Mutating an antibody Fv against a cupin domain protein

The target is a cupin domain-containing protein from Flavobacteriales.

Target sequence: MKVKKNPKTQLLSEGKVFKNLKMMAEANTIGPKHLSVEESVLVILKGKAVLKINDKEYALEVGETKIIPGGIEHYLEIIEDTEAIHIMPVDNKIKILIE

Starting Fv, numbered sequentially along each chain: VH: EVQLQESGPSLVKPSQTLSLTCSVTGDSVSNRSWSWIRKFPGNKLEYMGYIRYNGDTYYHPSLKSRISITRDTSKNQYYLQLNSVTTEDTATYYCASFSGSVWGAGTTVTVSS VL: DIVLTQSPATLSVTPGDSVSLSCRASQSVIAFLHWYQQKSHESPRLLIKYATVLHSGIPSRFSGSGSGTDFTLSINSVETEDFGMYFCQQDLYETTTFGGGTKLEIK

Predicted complex (target, then binder):
């Protein structure tokens, strides 16, 4: 069982519509299951992760992007030390789901 | 430079509708998302809601049944309506940019008979 | 709703002292924690965004730290203009909430 651990998050830039966050996560960790109100974009800069949505898995490697739909429960499983950019609306909100 | 100024009544009777205007200068009201925030006696802040650059709104759940935030791009203003007020709605009301980087001066509204 | 508990409620200091103000969240807000200052008869002023990022125009004596549930606003060598109320705010979850505030006052 991989360790549950929140990724580190750092604001990179913020405009009128979008904010860009750097996400850094350690290998062999699992982020919290959650959903966001708005659609967002995840861009992998380094490492390898698996995005889990509705019992489906999406492997994400360097240079790959994924649109994460708003209102859909998901979480990340981190395979290698991963750095990513998460692009979202400035007013995006999340809901952490208790399991 | 973006500036915000609240206007509206300073006294409202219970059960009436509180209506406030925020006048925006230095940017178009449709270029950003804008918030209403209030400060109660005793220094407690409550985030009431916001209107997005595209006109969509988001409201605090406790207010959702009686709050409305709208805008008028031709006047470069956005508005707060709060229905069915009680004395518990007595507060200083602020308009602010969504990011919190710019605030109006605030307007104090008292709800009493 | 996420409760933000600020402590102490009041902090009395002499100008030149260095101080730390605490904000504790009832559950993790990751780094989505912001700090505001409000002086008497003024509007709130954004100091720190995303726990650690100093807002444009804010003096470097202000800094923020923490993540998850425990956050600190630090003022290195308090100046007379710094007295007033300090609020933390989280905006990660659907309902945005503020802490109850810390009053920084002259000893």
């Amino acid at each position: 069982m991989k360790v549950k651990k929140n990724p580190k998050t750092q604001l990179l830039s913020e405009g009128k519509v979008f904010k860009n966050l750097k996400m850094m996560a350690e290998a062999n960790t699992i982020g919290p299951k959650h959903l966001s109100v708005e659609e967002s974009v995840l861009v992998i800069l380094k490492g390898k992760a698996v995005l889990k949505i509705n019992d489906k898995e999406y492997a994400l490697e360097v240079g790959e992007t994924k649109i994460i739909p708003g209102g859909i429960e998901h979480y990340l499983e981190i395979i290698e030390d991963t750095e990513a950019i998460h692009i979202m609306p400035v007013d995006n909100k999340i809901k952490i789901l208790i399991e | 430079e973006v500036q915000l100024q609240e206007s509206g009544p300073s006294l409202v009777k219970p059960s009436q509708t509180l209506s406030l205007t925020c006048s925006v200068t230095g940017d178009s009201v449709s270029n950003r998302s804008w918030s209403w925030i209030r400060k109660f006696p005793g220094n407690k802040l409550e985030y009431m809601g916001y209107i997005r650059y595209n006109g969509d709104t988001y409201y605090h759940p406790s207010l959702k049944s009686r709050i409305s935030i709208t805008r008028d791009t031709s006047k470069n203003q956005y508005y707060l309506q709060l229905n069915s007020v009680t004395t518990e709605d007595t507060a200083t009301y602020y308009c602010a940019s969504f990011s919190g980087s710019v605030w109006g001066a605030g307007t104090t509204v008292t709800v009493s008979s | 709703d996420i409760v933000l508990t600020q402590s102490p409620a009041t902090l009395s200091v002499t100008p030149g002292d260095s101080v730390s103000l605490s904000c504790r969240a009832s559950q993790s807000v990751i780094a989505f924690l912001h700090w505001y200052q409000q002086k008497s008869h003024e509007s709130p002023r954004l100091l720190i965004k995303y726990a650690t990022v100093l807002h444009s125009g804010i003096p470097s004596r202000f800094s923020g730290s923490g993540s998850g549930t425990d956050f600190t606003l630090s003022i290195n060598s308090v100046e007379t203009e710094d007295f007033g109320m300090y609020f933390c705010q989280q905006d990660l979850y659907e309902t945005t909430t503020f802490g109850g505030g810390t009053k920084l006052e002259i000893k």

Everything said here about structure and binding comes from computed predictions, not from measurement.

What does VL Leu92Trp, in CDR-L3, do to the starting design?

Prediction: Predicted affinity is much lower, and the starting design remains the incumbent, the best so far. Leucine rests against target Ile94, and their backbones share a hydrogen bond. The mutant cannot be placed reliably on the target, perhaps because the indole is too bulky for this close approach.

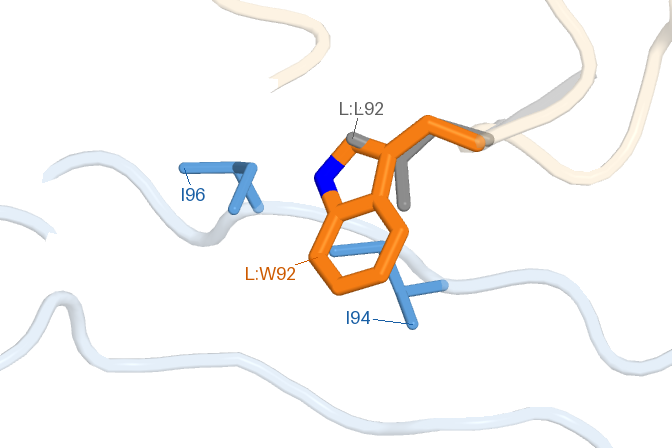
VL Leu92Trp is overlaid on the incumbent's pose, with the old side chain gray, the new one orange, and target Ile94 and Ile96 blue. Only one of the repeated predictions is pictured each time, with dashes for its possible hydrogen bonds; only those that persist from model to model count as bonds in the text.

How does VL Ser28Thr, in CDR-L1, compare?

Prediction: There is little change in predicted affinity, so the incumbent stays. Serine and threonine both carry a hydroxyl, and both hydrogen-bond to target Asn6. The extra methyl group appears to add nothing.

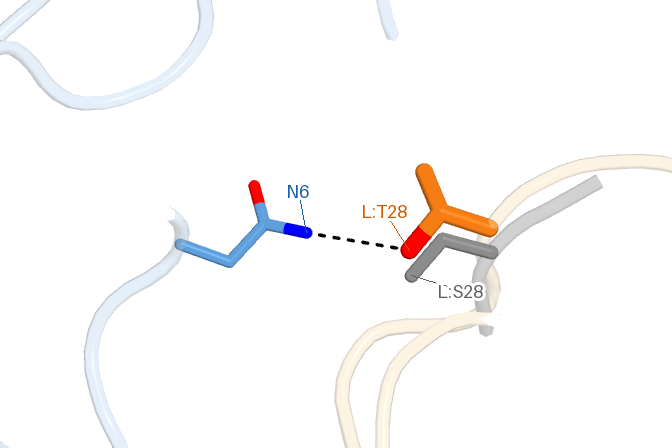
VL Ser28Thr is shown with target Asn6.

What follows from pairing VL Tyr50Asp in CDR-L2 with VL Glu94Tyr in CDR-L3?

Prediction: The mutant has far lower predicted affinity. In the incumbent, VL Tyr50 lies against target Leu11 and hydrogen-bonds to target Lys19, while VL Glu94 touches target Val37. Aspartate lacks the ring's reach and nonpolar surface, but with two mutations and no dependable pose, neither can be singled out.

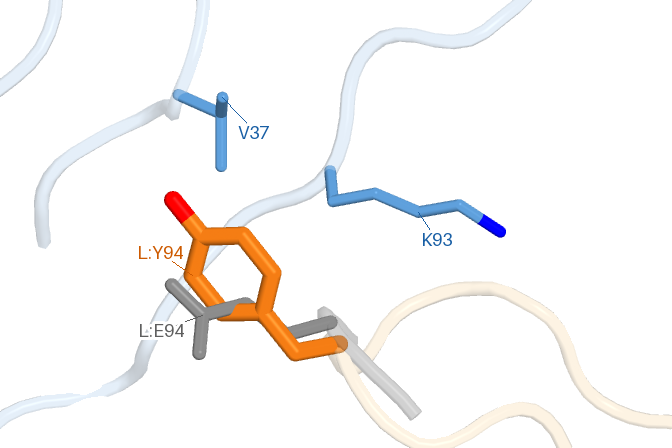
VL Glu94Tyr is overlaid on the incumbent's pose near target Val37 and Lys93.

What is the effect of VH Phe98Lys, in CDR-H3?

Prediction: Affinity is predicted to be much lower. Phenylalanine leans on target Asp91. Lysine could in principle pair with that acid, yet no convincing complex emerges, suggesting that the ring's shape matters more here than an opposite charge.

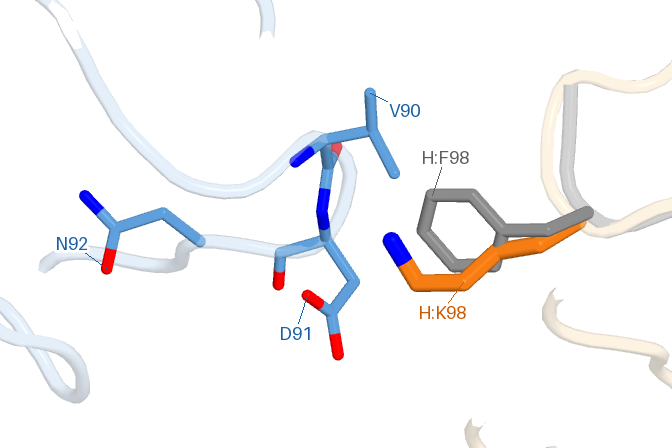
VH Phe98Lys is overlaid on the incumbent's pose beside target Val90, Asp91 and Asn92.

How do the CDR-L3 neighbours VL Asp91Asn and Leu92Ile fare together?

Prediction: They give much lower predicted affinity. The original pair makes backbone hydrogen bonds to target Lys93 and Ile94, whereas the mutant's placement is uncertain. Removing a charge or moving a branch closer to the backbone could disturb this stretch, although both mutations look conservative.

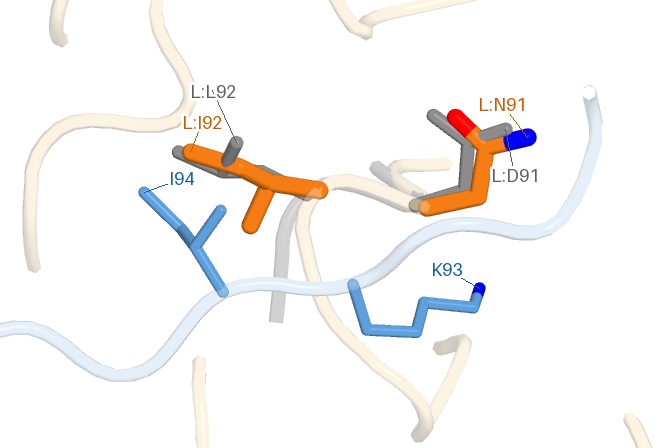
VL Asp91Asn and Leu92Ile are overlaid on the incumbent's pose by target Lys93 and Ile94.

What happens when VL Ile30Leu, in CDR-L1, accompanies VL Tyr50Asp?

Prediction: Predicted affinity is far lower. VL Ile30 only grazes target Pro7 and Thr9, while VL Tyr50 engages target Leu11 and Lys19, and the mutant has no trustworthy pose. Both mutants carrying Tyr50Asp fare badly, which casts suspicion on it without isolating it.

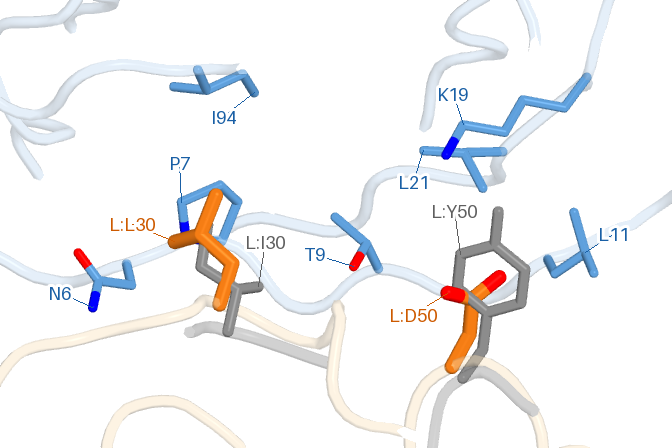
VL Ile30Leu and Tyr50Asp appear with target Pro7, Thr9, Leu11 and Lys19.

What comes of VL Ala31Met in CDR-L1 with VL Asp91Trp in CDR-L3?

Prediction: Predicted affinity is about the same, and neither mutation is kept. Alanine just brushes target Thr9, while the longer methionine lies across target Thr9, Gln10 and Leu21. Tryptophan rests on target Lys93 in place of the earlier backbone hydrogen bond. Gains and losses may cancel.

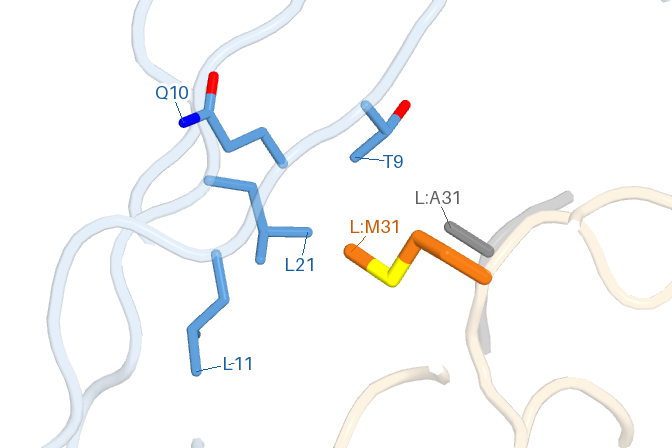
VL Ala31Met is shown among target Thr9, Gln10, Leu11 and Leu21.

How does the design respond to VL Leu92Phe?

Prediction: Its predicted affinity is much lower. Leucine's packing and backbone bond with target Ile94 give way to a poorly defined complex. Taken with the tryptophan mutant, this suggests that the starting pose has little room for an aromatic ring here.

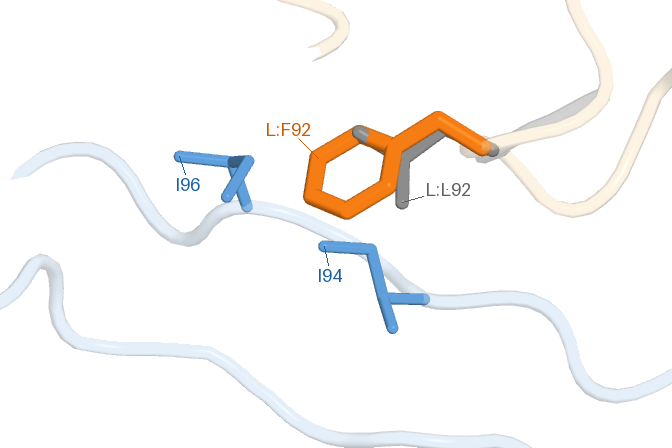
VL Leu92Phe is overlaid on the incumbent's pose near target Ile94 and Ile96.

What do VH Tyr50Lys and Arg52Asn do in CDR-H2?

Prediction: Together they leave predicted affinity far lower. Both original residues lie against target Asp91, and the arginine forms salt bridges with target Glu38 and Asp91. The mutant finds no reliable position. Neutral asparagine cannot make those bridges, and the new lysine apparently does not compensate, though the separate effects are unknown.

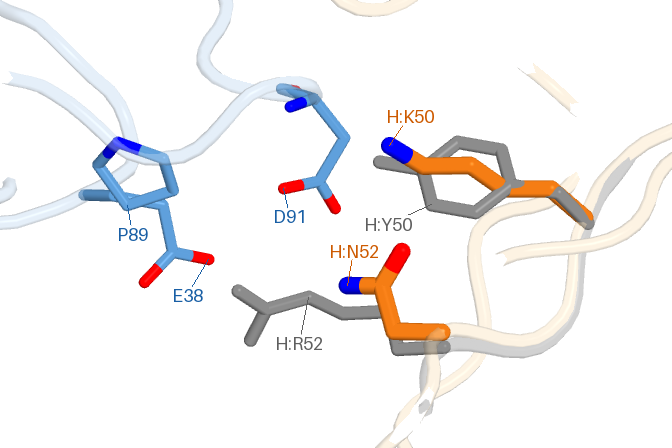
VH Tyr50Lys and Arg52Asn are overlaid on the incumbent's pose by target Glu38, Pro89 and Asp91.

Where does VL Tyr93Leu, in CDR-L3, leave the design?

Prediction: Predicted affinity is lower. Tyrosine covers target Ile94 and Ile96, a nonpolar patch on a strand, and with leucine the pose becomes uncertain. Being hydrophobic may not be enough without the ring's broad face.

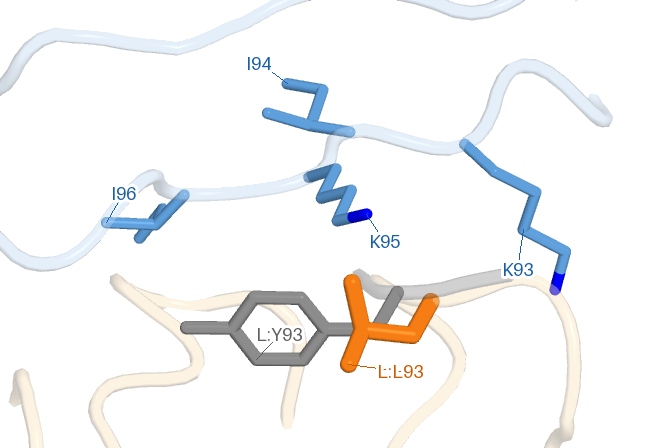
VL Tyr93Leu is shown along target Lys93 to Ile96.

What difference does VL Phe32Ile make in CDR-L1?

Prediction: Predicted affinity is essentially unchanged, and phenylalanine stays. The ring sits on target Leu21, which the smaller isoleucine hardly reaches. That contact seems to contribute little in this pose.

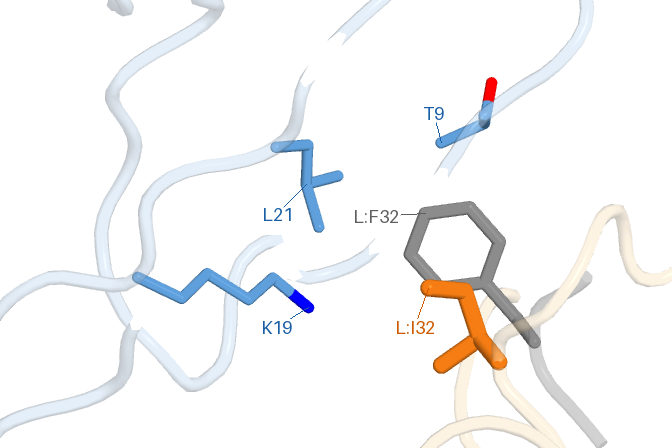
VL Phe32Ile appears with target Thr9, Lys19 and Leu21.

What results from VL Thr96Asp, in CDR-L3?

Prediction: Predicted affinity is much higher, and this mutant becomes the incumbent. Threonine hydrogen-bonds to target Lys93, whereas aspartate forms salt bridges with both target Lys93 and Lys95. Matching those positive charges plausibly explains the gain.

The pose also shifts. VH Arg52 gives up its salt bridge with target Asp91 to lie against target Val37 and hydrogen-bond to its backbone, and VH Tyr53 meets target Glu38. The backbone bonds from VL Asp91 and Leu92 to target Lys93 and Ile94 are lost, and these residues bond instead to target Lys95 and Ile96, farther along the strand.

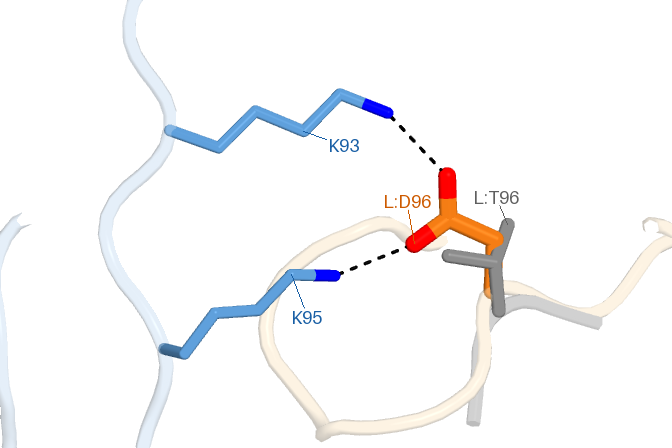
VL Thr96Asp is shown with target Lys93 and Lys95, the earlier binder overlaid on the mutant's pose.

On this background, how do VL Asp91Asn and Tyr93Phe perform?

Prediction: The pair has much lower predicted affinity. Aspartate rests on target Lys93, which asparagine only skims, and both positions lose their backbone hydrogen bonds to target Lys95. Phenylalanine still covers target Ile96 and Ile98. VH Ser33 gains a hydrogen bond to target Asp91, but VH Arg52, Phe98 and Ser99 lose hydrogen bonds, so the disturbance seems to spread across both chains.

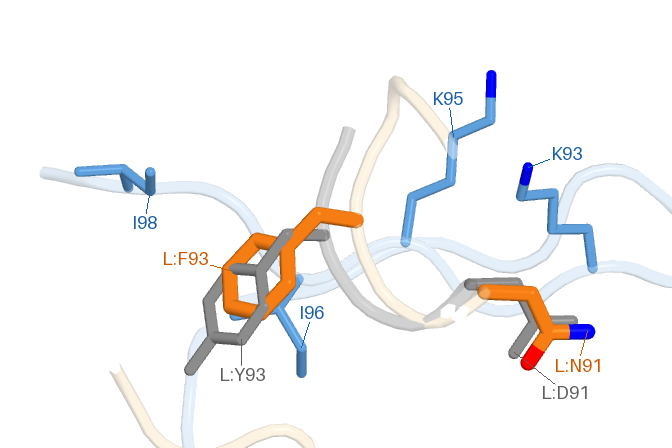
VL Asp91Asn and Tyr93Phe appear with target Lys93, Lys95, Ile96 and Ile98.

What does VL Phe32Ile do with VL Asp96 present?

Prediction: This time predicted affinity is far lower. In the shifted pose the ring contacts target Thr9, Leu21 and Ile94, while isoleucine merely brushes Leu21. VL Lys49 also loses its packing against target Leu11, and VL Tyr50 trades target Leu21 for Lys19. The same mutation probably costs more because the ring now does more.

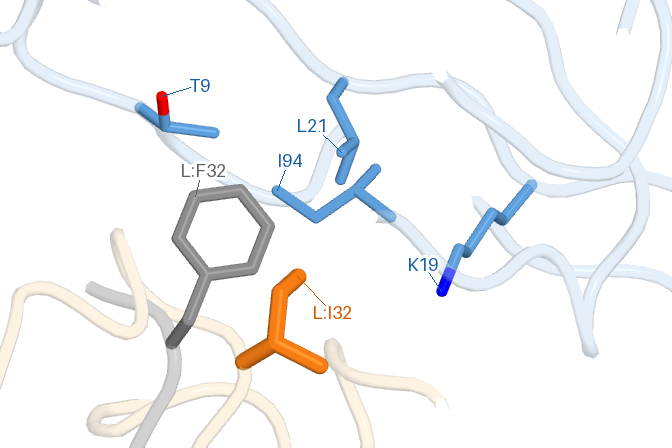
VL Phe32Ile is shown among target Thr9, Lys19, Leu21 and Ile94.

How does VH Tyr53His, in CDR-H2, compare with the incumbent?

Prediction: It has higher predicted affinity and is carried forward. Histidine keeps tyrosine's contact with target Glu38 and adds a hydrogen bond to it. An imidazole donor suits a carboxylate, which may outweigh the lost contact between VL Ala31 and target Thr9.

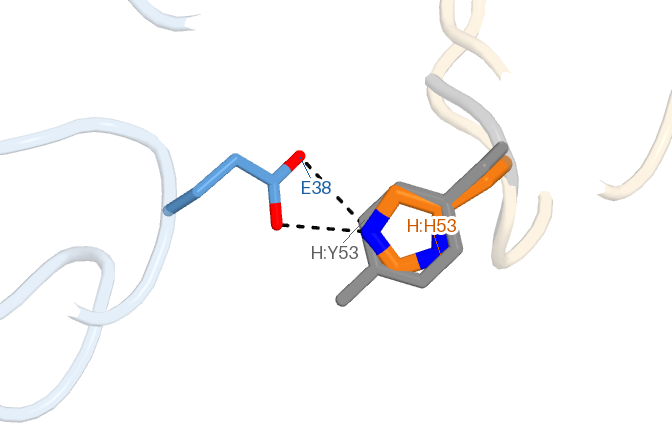
VH Tyr53His appears beside target Glu38.

What happens when VL Phe32Gly joins VL Tyr93Phe?

Prediction: Affinity is predicted to be much lower. Glycine retains none of the ring's contacts with target Thr9, Leu21 and Ile94, although VL Ile30 now reaches Thr9. VL Phe93 preserves the backbone bond to target Lys95 and the packing against target Ile96 and Ile98. The contacts point toward the glycine, but Tyr93Phe is never tested alone.

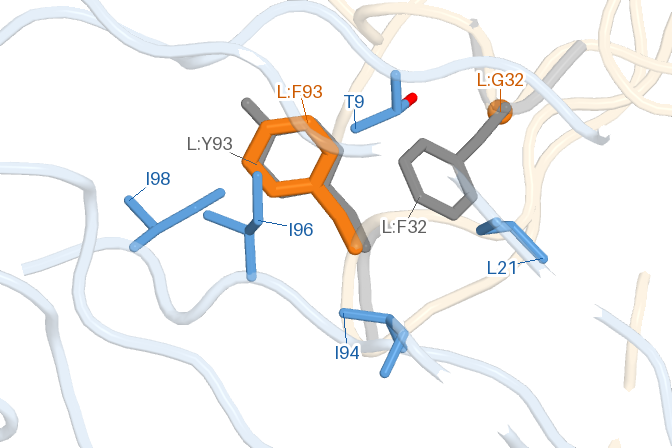
VL Phe32Gly and Tyr93Phe are shown with target Thr9, Leu21, Ile94, Ile96 and Ile98.

What is the effect of VH Ser99Thr in CDR-H3 with VL Leu92Val?

Prediction: Predicted affinity is higher, and both mutations enter the incumbent. Threonine loses serine's backbone hydrogen bond to target Asp91 and makes only glancing contacts. Valine lets go of target Ile94 but keeps the packing and backbone bond with target Ile96. Nearby, VL Ile30 gains contact with target Ile96, and VL Ala31 with target Thr9. The smaller valine might let CDR-L1 settle closer, but the contacts do not clearly explain the gain, and neither mutation can take sole credit.

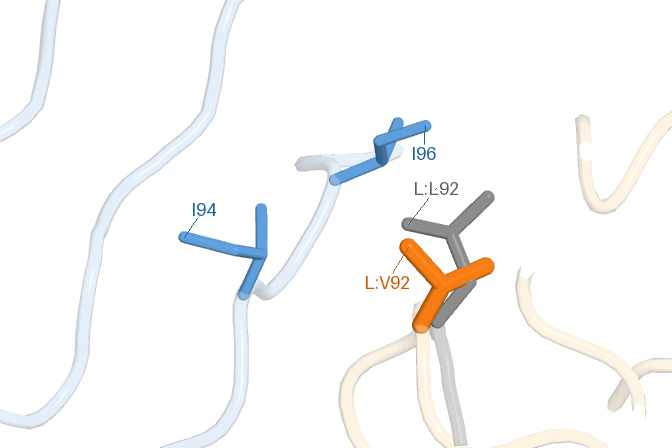
VL Leu92Val appears with target Ile94 and Ile96.

How does VH Arg52Tyr, in CDR-H2, fare?

Prediction: The mutant's predicted affinity is lower, so arginine stays. Tyrosine still touches target Val37 and hydrogen-bonds to target Glu38 and the backbone of target Asp91, but the salt bridge with Glu38 is gone. VH Phe98 also loses its packing against target Val37 and Asn92 and its backbone bond to target Lys93. A new salt bridge from VH Arg32 to target Asp91 apparently cannot repay these losses.

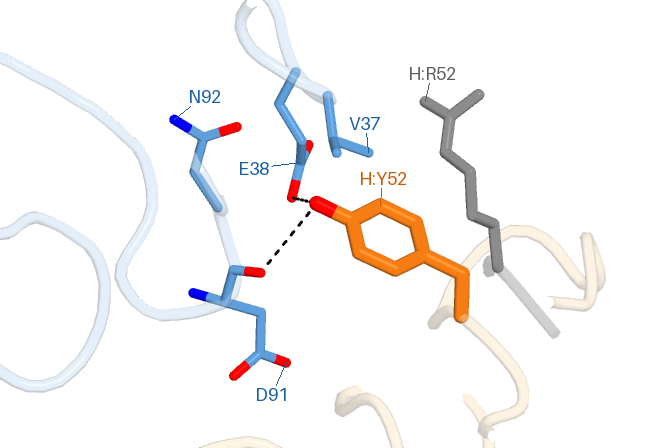
VH Arg52Tyr is shown among target Val37, Glu38, Asp91 and Asn92.

The best design overall carries VH Tyr53His and Ser99Thr with VL Leu92Val and Thr96Asp. Its predicted affinity is much higher than the starting design's, and its interface is modelled with confidence.

Final sequence: VH: EVQLQESGPSLVKPSQTLSLTCSVTGDSVSNRSWSWIRKFPGNKLEYMGYIRHNGDTYYHPSLKSRISITRDTSKNQYYLQLNSVTTEDTATYYCASFTGSVWGAGTTVTVSS VL: DIVLTQSPATLSVTPGDSVSLSCRASQSVIAFLHWYQQKSHESPRLLIKYATVLHSGIPSRFSGSGSGTDFTLSINSVETEDFGMYFCQQDVYETDTFGGGTKLEIK

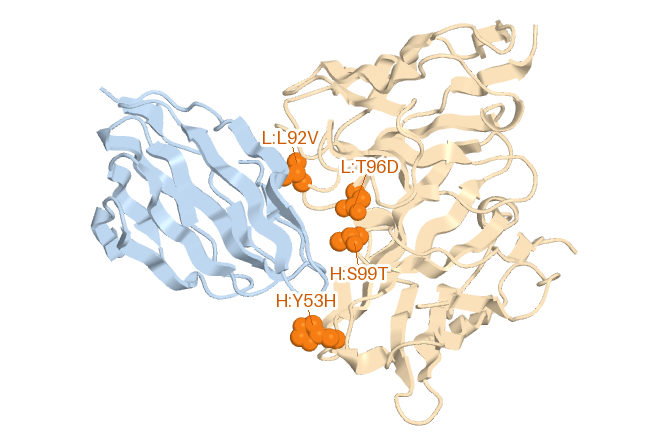
The final complex has the target in pale blue and the binder in pale orange, with mutated side chains as orange spheres.

The predictions favor a binder that answers this target's charges: an acid at VL 96 for target Lys93 and Lys95, and arginine at VH 52 with histidine at VH 53 for target Glu38. They also favor CDR-L3 lying along the target strand, with VL Asp91, Val92 and Tyr93 making backbone hydrogen bonds to target Lys95 and Ile96.

Aromatic rings supply much of the modelled packing. VL Phe32 covers target Thr9, Leu21 and Ile94, VL Tyr93 covers target Ile96 and Ile98, and VH Phe98 meets target Val37 and the loop from Asp91 to Lys93. VL Tyr50 rests on target Leu11 and Leu21 while bonding to Lys19. The predictions favor keeping these rings and a compact aliphatic residue at VL 92. They argue against an aromatic ring at VL 92, a smaller side chain at VL 32 in the final pose, leucine at VL 93, lysine at VH 98 and loss of the positive charge at VH 52. Aspartate at VL 50 and asparagine at VL 91 also look unfavorable, though only paired mutations support that.